Target, a Knr4/Smi1-like domain-containing protein from Weeksellaceae: MEIKYLTKMKNTPKIGRFENKGISELEIAKLESEFKIKFPQAYKEFLFLGGKREFILEGWSTEAQYLDWIQANIKESMDDVNLKLKPFFVFAEYNNNQCLFFFLNDGENPPIYGYDEGKIYTNDKGEEVYYKKTKNSFSDCIDNSINHALNNK

Starting design, a 94-residue minibinder: MEEQLEQIRQQAEEQMEILKGISGEYYENAEEVYDVADEFQKAVSEGSDDLDAYEEMRERLSEVADEVAKLGSPMKNVWSNAQQVKYLVVLVMQ

Modelled complex:
Amino acid sequence: MEIKYLTKMKNTPKIGRFENKGISELEIAKLESEFKIKFPQAYKEFLFLGGKREFILEGWSTEAQYLDWIQANIKESMDDVNLKLKPFFVFAEYNNNQCLFFFLNDGENPPIYGYDEGKIYTNDKGEEVYYKKTKNSFSDCIDNSINHALNNK
Amino acid sequence: MEEQLEQIRQQAEEQMEILKGISGEYYENAEEVYDVADEFQKAVSEGSDDLDAYEEMRERLSEVADEVAKLGSPMKNVWSNAQQVKYLVVLVMQ
């Protein structure tokens, strides 16, 4: 796979002694088929470089084998607080009640949002919501997380 | 770390009590998270640098996470605890 967005992750195959392990392009295509969505290019690169296991998103659960489980757990949390969102995909999960996600059809390197069942924010319309934009793009999220992981060594 | 690990151990014990009498398979997975968290806490408090032992703990927790994800929604807290301890083990191995 040609890496367009996650060049820093491609050039950082290890954090300390821990090597990132990706999944194949065939496995990524299978996930797209099972979810009936087309992943943004930046997220496909993340899966290719670290979708089996990665050590960049410290403390978040991101493994491809759990993605269906992760969607279900976060949707249950969002239902508990009556949060309805346009189509989105969760790529990182914590404690069944927090996640990082992007909206579908928001570009090939989409902005990233954080959801937390226990936190209320005010959006641009003055409405109280349980999520906010945390990064302007997926690659910014990953690059920043790489920097933090390397600095904590 | 010690406070976070103690919270995880307490959460795993609570899951063991909730799952008691539902299914032995459910109970055994919650018990394994408790056991690994307890073994890990003891290894850290003793200053152990036995990387093979820490890697085995990660493998045991990965096995729990895989198994409980197949068992469904009642196991989501056990899955979350397993993933959290796995990350703490990674921190110690670094």

The site on the target runs from a helical patch around Tyr66 and Trp69, past Tyr94, Asn95 and Asn96, to loops bearing Phe18, Phe55 and several glutamates. The binder meets it mainly with helix 4, supported by helix 3.

Every structure and outcome described here is computed, and none is measured. Each candidate makes one swap in the current lead, which is initially the starting design.

## Candidate 1: position 93

Changing methionine 93 to valine is expected to hurt. At the end of helix 4, the methionine rests on target Phe18 and has a backbone hydrogen bond with target Arg17. With valine, the binder has no reliable predicted placement. A short, branched side chain may both miss the ring and suit the helix less well.

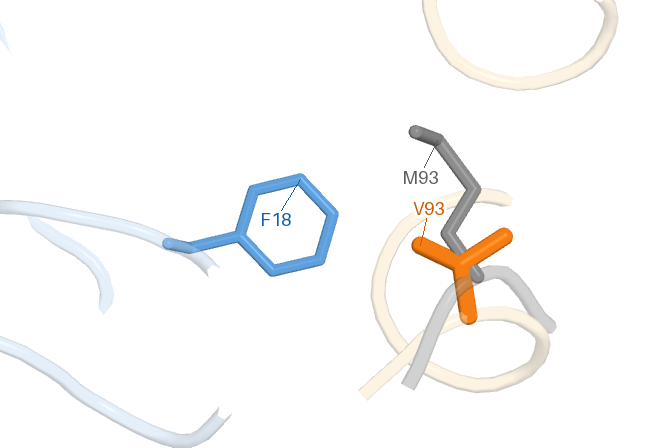
Methionine 93 to valine beside target Phe18, with the old side chain in gray, the new one in orange and the target residue in blue. In every panel, a dashed line is a polar contact in that particular model; some don't hold up in repeat predictions, and the text doesn't count them.

## Candidate 2: position 83

The swap of glutamine 83 to tyrosine is also expected to hurt. From the middle of helix 4, the glutamine hydrogen-bonds to target Ser61 and Glu63. The variant cannot be docked with confidence, perhaps because a rigid ring does not fit where the flexible amide does.

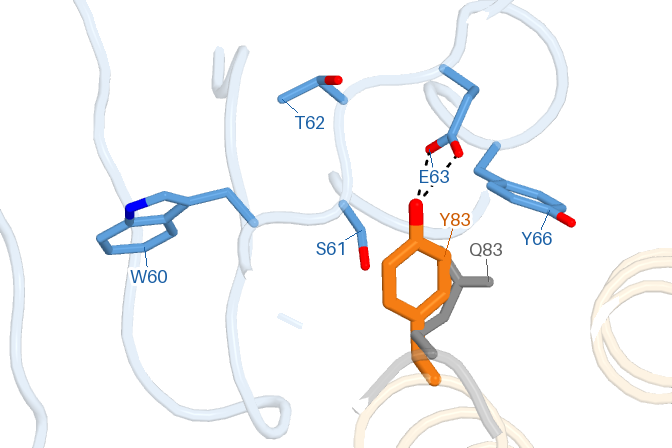
Glutamine 83 to tyrosine, with target Ser61, Glu63 and their neighbors.

## Candidate 3: position 69

Changing alanine 69 to valine is expected to help greatly, and this candidate becomes the current lead. Both side chains sit on helix 3 against target Tyr66 and Trp69. Since the partners stay the same, the likely gain is that valine's extra carbons fill the space beside these rings more completely.

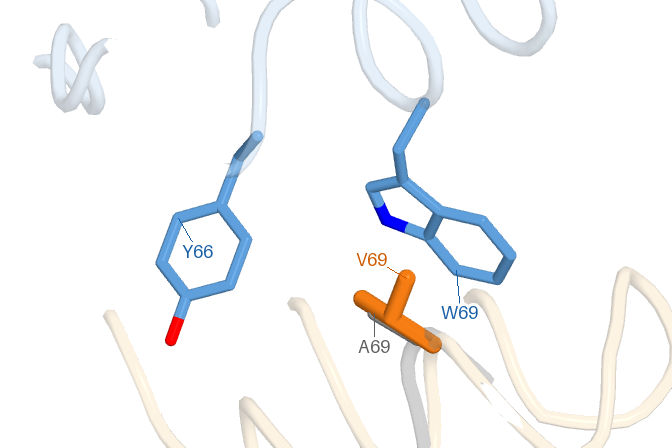
Alanine 69 to valine, with target Tyr66 and Trp69.

## Candidate 4: position 65

Little difference is expected from alanine 65 to isoleucine, so the current lead stands. On helix 3, alanine only grazes target Tyr66, whereas isoleucine lies against it. Elsewhere, binder Arg58 gains a salt bridge to target Glu54, but hydrogen bonds to target Gln65 and Ser61 disappear. These and other shifts may cancel out.

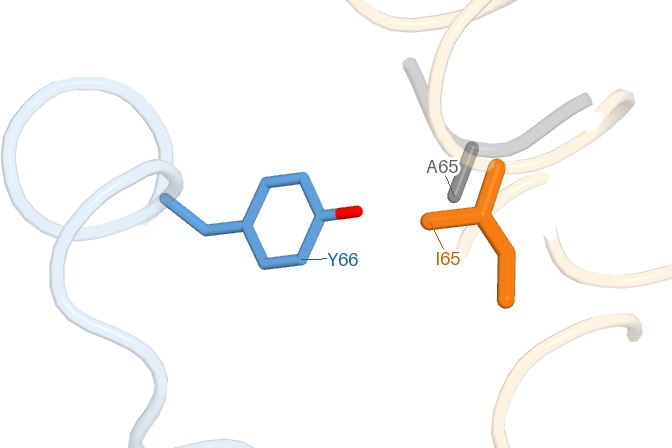
Alanine 65 to isoleucine, with target Tyr66.

## Candidate 5: position 51

Leucine 51 to serine is expected to hurt badly. This helix 3 leucine only brushes target Arg17, yet the variant has no dependable binding position. So slight a contact does not explain the loss; the leucine may instead support the binder's own fold.

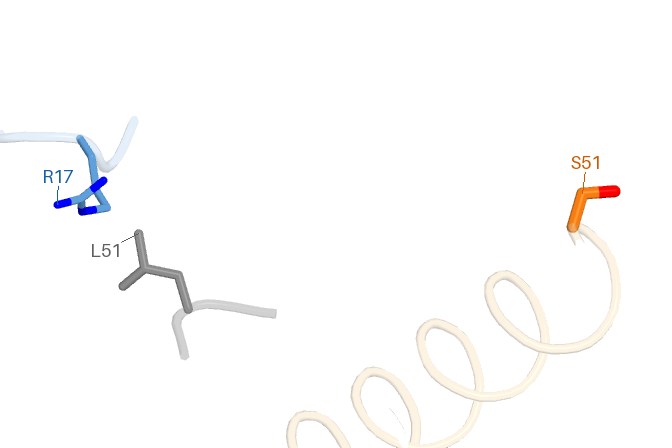
Leucine 51 to serine near target Arg17, with the variant laid onto the earlier design's pose.

## Candidate 6: position 66

Turning aspartate 66 to tryptophan is expected to be about neutral, and the swap is not kept. The aspartate, on helix 3, hydrogen-bonds to target Gln65 and Tyr66. Tryptophan leans on both and has a backbone hydrogen bond with Tyr66, suggesting a roughly even trade of polar bonding for packing.

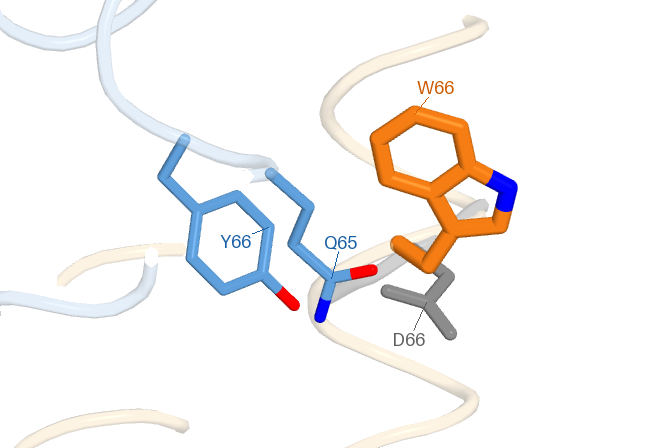
Aspartate 66 to tryptophan, with target Gln65 and Tyr66.

## Candidate 7: position 75

The swap of methionine 75 to leucine is expected to hurt severely. The methionine lies in the loop before helix 4 and scarcely reaches target Trp69. With leucine, the predicted complex becomes uncertain. Target contacts offer little explanation, though a branched side chain might disturb the turn between the helices.

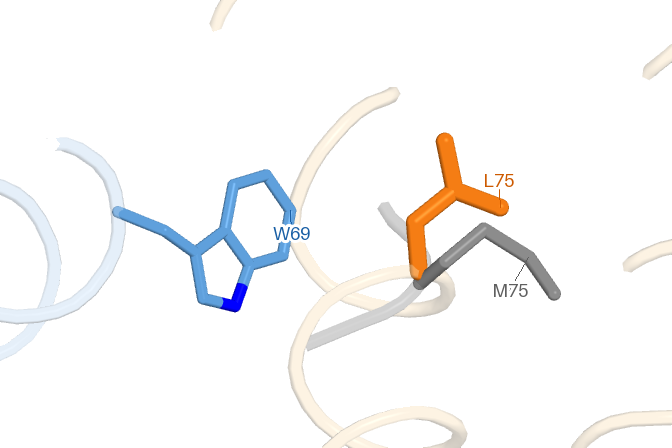
Methionine 75 to leucine, with target Trp69.

## Candidate 8: position 84

Changing glutamine 84 to tyrosine is expected to hurt. Either residue reaches from helix 4 to target Tyr94, but only glutamine hydrogen-bonds to target Asn95. The added ring apparently does not repay the lost polar bond.

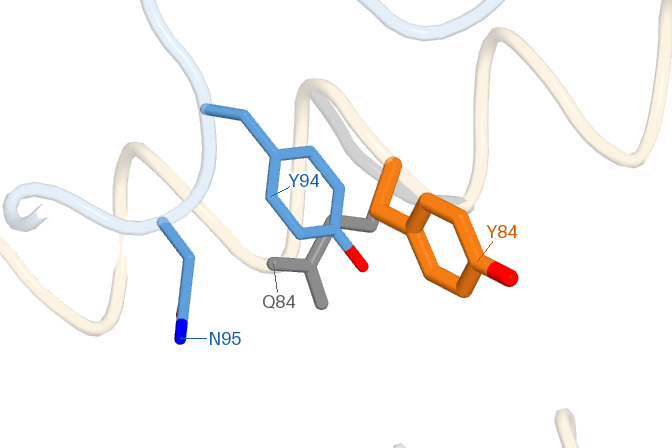
Glutamine 84 to tyrosine, with target Tyr94 and Asn95.

## Candidate 9: position 79

Tryptophan 79 to tyrosine is expected to hurt a great deal. The tryptophan on helix 4 nestles among target Ser61, Tyr66, Trp69 and Ile70, while the variant finds no convincing placement. Being aromatic seems insufficient here, and the broad double ring is probably needed to span the patch.

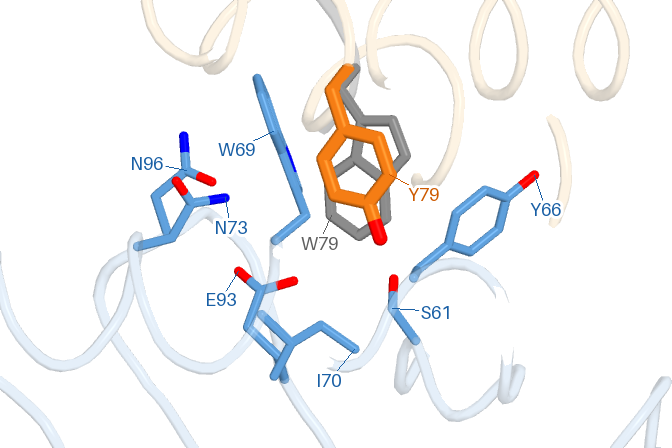
Tryptophan 79 to tyrosine among target residues including Ser61, Tyr66, Trp69 and Ile70.

## Candidate 10: position 87

Going from tyrosine 87 to leucine is expected to hurt. The helix 4 tyrosine covers target Glu58 and Gly59, whereas leucine touches Gly59 and Trp60. A flat ring may fit better over the backbone exposed at a glycine. Binder Arg58 also ends up near target Arg53, which could add repulsion.

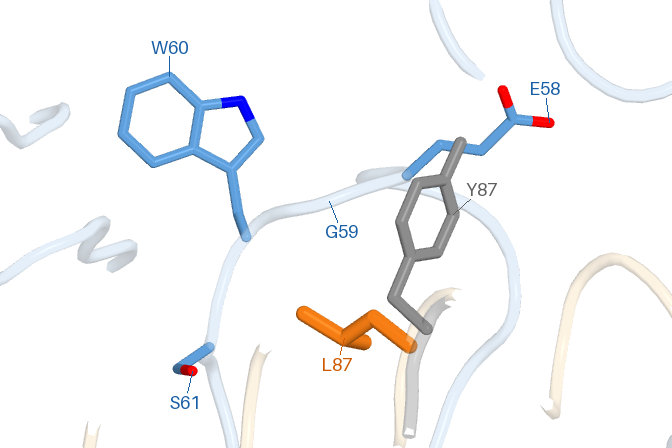
Tyrosine 87 to leucine, with target Glu58, Gly59, Trp60 and Ser61.

## Candidate 11: position 75

Methionine 75 to phenylalanine is expected to hurt. The faint contact with target Trp69 gives way to no consistent contact at all. Binder Arg58 and Ser62 gain bonds to target Glu54, while packing against target Ile70 and Lys153 is lost. Taken with the leucine result, this suggests that the loop prefers methionine's flexible, unbranched shape.

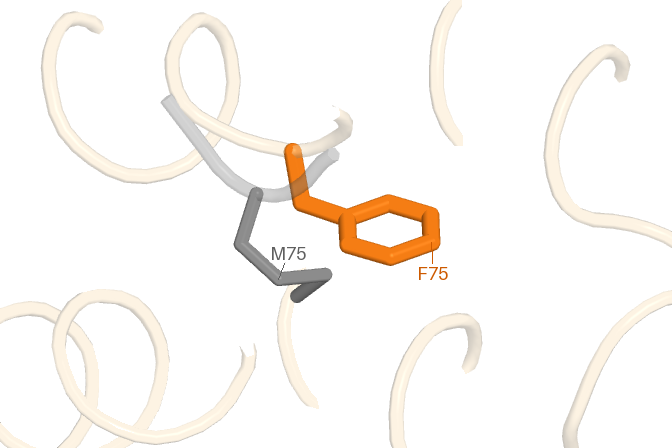
Methionine 75 to phenylalanine, with no target residue close enough to draw.

## Candidate 12: position 90

Changing valine 90 to tyrosine is expected to hurt sharply. Both residues, late in helix 4, press against target Phe18 and Phe55, so the contacts alone do not account for the drop. Tyrosine may be too bulky, or its hydroxyl poorly suited to this greasy spot.

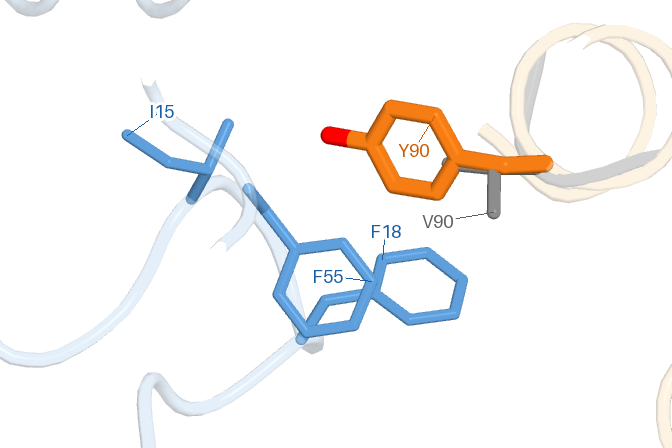
Valine 90 to tyrosine, with target Ile15, Phe18 and Phe55.

## Candidate 13: position 68

The swap of valine 68 to alanine is expected to help, and it joins Val69 in the current lead. This helix 3 position hardly meets target Trp69 before or after. The changes lie elsewhere: binder Arg58 gains a salt bridge and Ser62 a hydrogen bond to target Glu54, and binder Trp79 trades target Ile70 for Glu93.

A smaller side chain may let the helices settle differently. The Glu54 bonds also appear in the less favorable candidate 11, however, so they do not guarantee a gain.

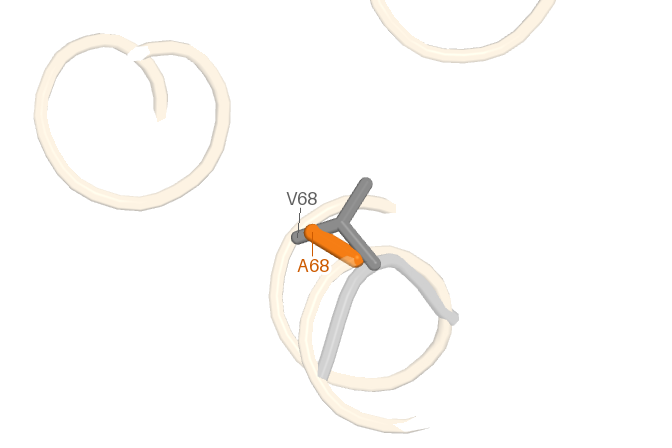
Valine 68 to alanine, with no target residue near enough to show.

## Candidate 14: position 90

No real change is expected from valine 90 to isoleucine, so valine stays. Isoleucine keeps the packing against target Phe18 and Phe55 and also reaches Glu54. The position appears to have room for one more carbon, though not for tyrosine's ring.

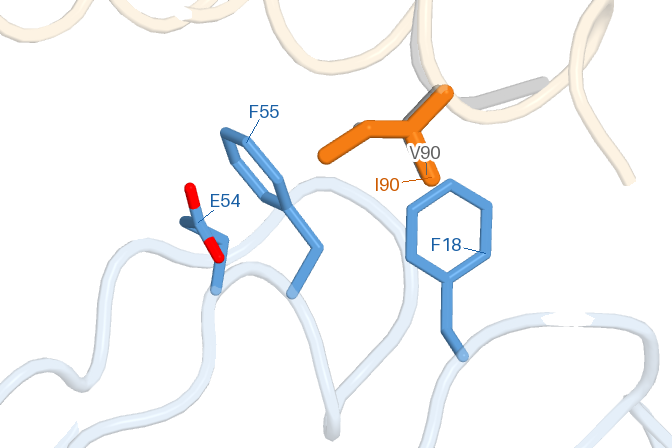
Valine 90 to isoleucine, with target Phe18, Glu54 and Phe55.

## Candidate 15: position 76

Switching lysine 76 to glutamate is expected to hurt. At the start of helix 4, the binder's lysine forms a salt bridge with the target's Glu76. The swap preserves contact with target Trp69 and a backbone hydrogen bond with target Asn96, but puts two negative charges together, the likeliest cause of the loss. Contacts from binder Arg58, Ser62 and Lys86 to target Glu54 also vanish.

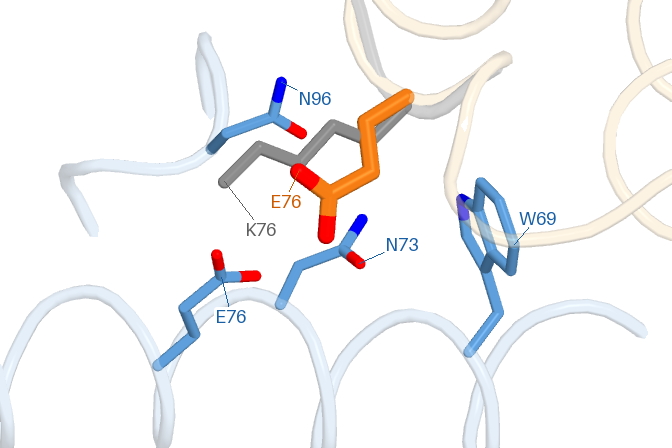
Lysine 76 to glutamate, with target Trp69, Asn73, Glu76 and Asn96.

## The final design and what the target favors

The best design overall is candidate 13, which combines alanine 69 to valine with valine 68 to alanine: MEEQLEQIRQQAEEQMEILKGISGEYYENAEEVYDVADEFQKAVSEGSDDLDAYEEMRERLSEVADEAVKLGSPMKNVWSNAQQVKYLVVLVMQ

It is predicted to be far better than the start, and its interface is modelled with confidence.

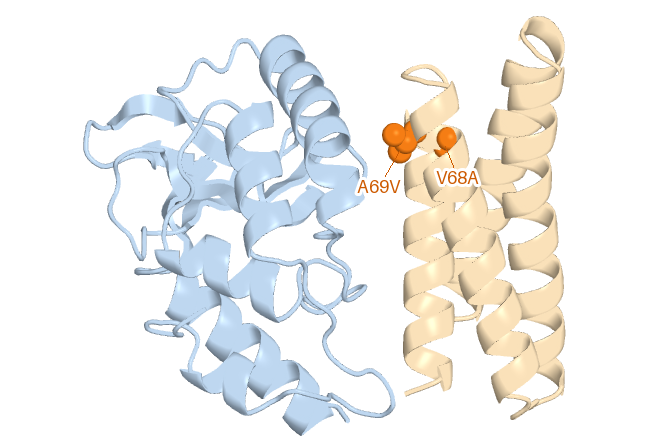
The whole final complex, with the target in pale blue, the binder in pale orange and the side chains that differ from the start as orange spheres.

The predictions favor a binder that covers both aromatic patches of the target with closely fitted side chains. At target Tyr66 and Trp69, that means tryptophan at binder position 79 and valine at 69, with a small alanine next door at 68. At target Phe18 and Phe55, it means valine or isoleucine at 90, with methionine at 93 reaching Phe18. Between the patches, binder Tyr87 is preferred over leucine against target Gly59.

They also favor matched polar partners: binder Gln83 for target Ser61 and Glu63, binder Gln84 for target Asn95, and a positive binder Lys76 opposite target Glu76. Binder positions 65 and 66 tolerate the larger residues tried, without clear benefit.

The predictions argue against tyrosine at binder positions 79, 83, 84 or 90, valine at 93 and a negative charge at 76. They also favor keeping binder Leu51 and Met75, which appear to matter even though they hardly touch the target.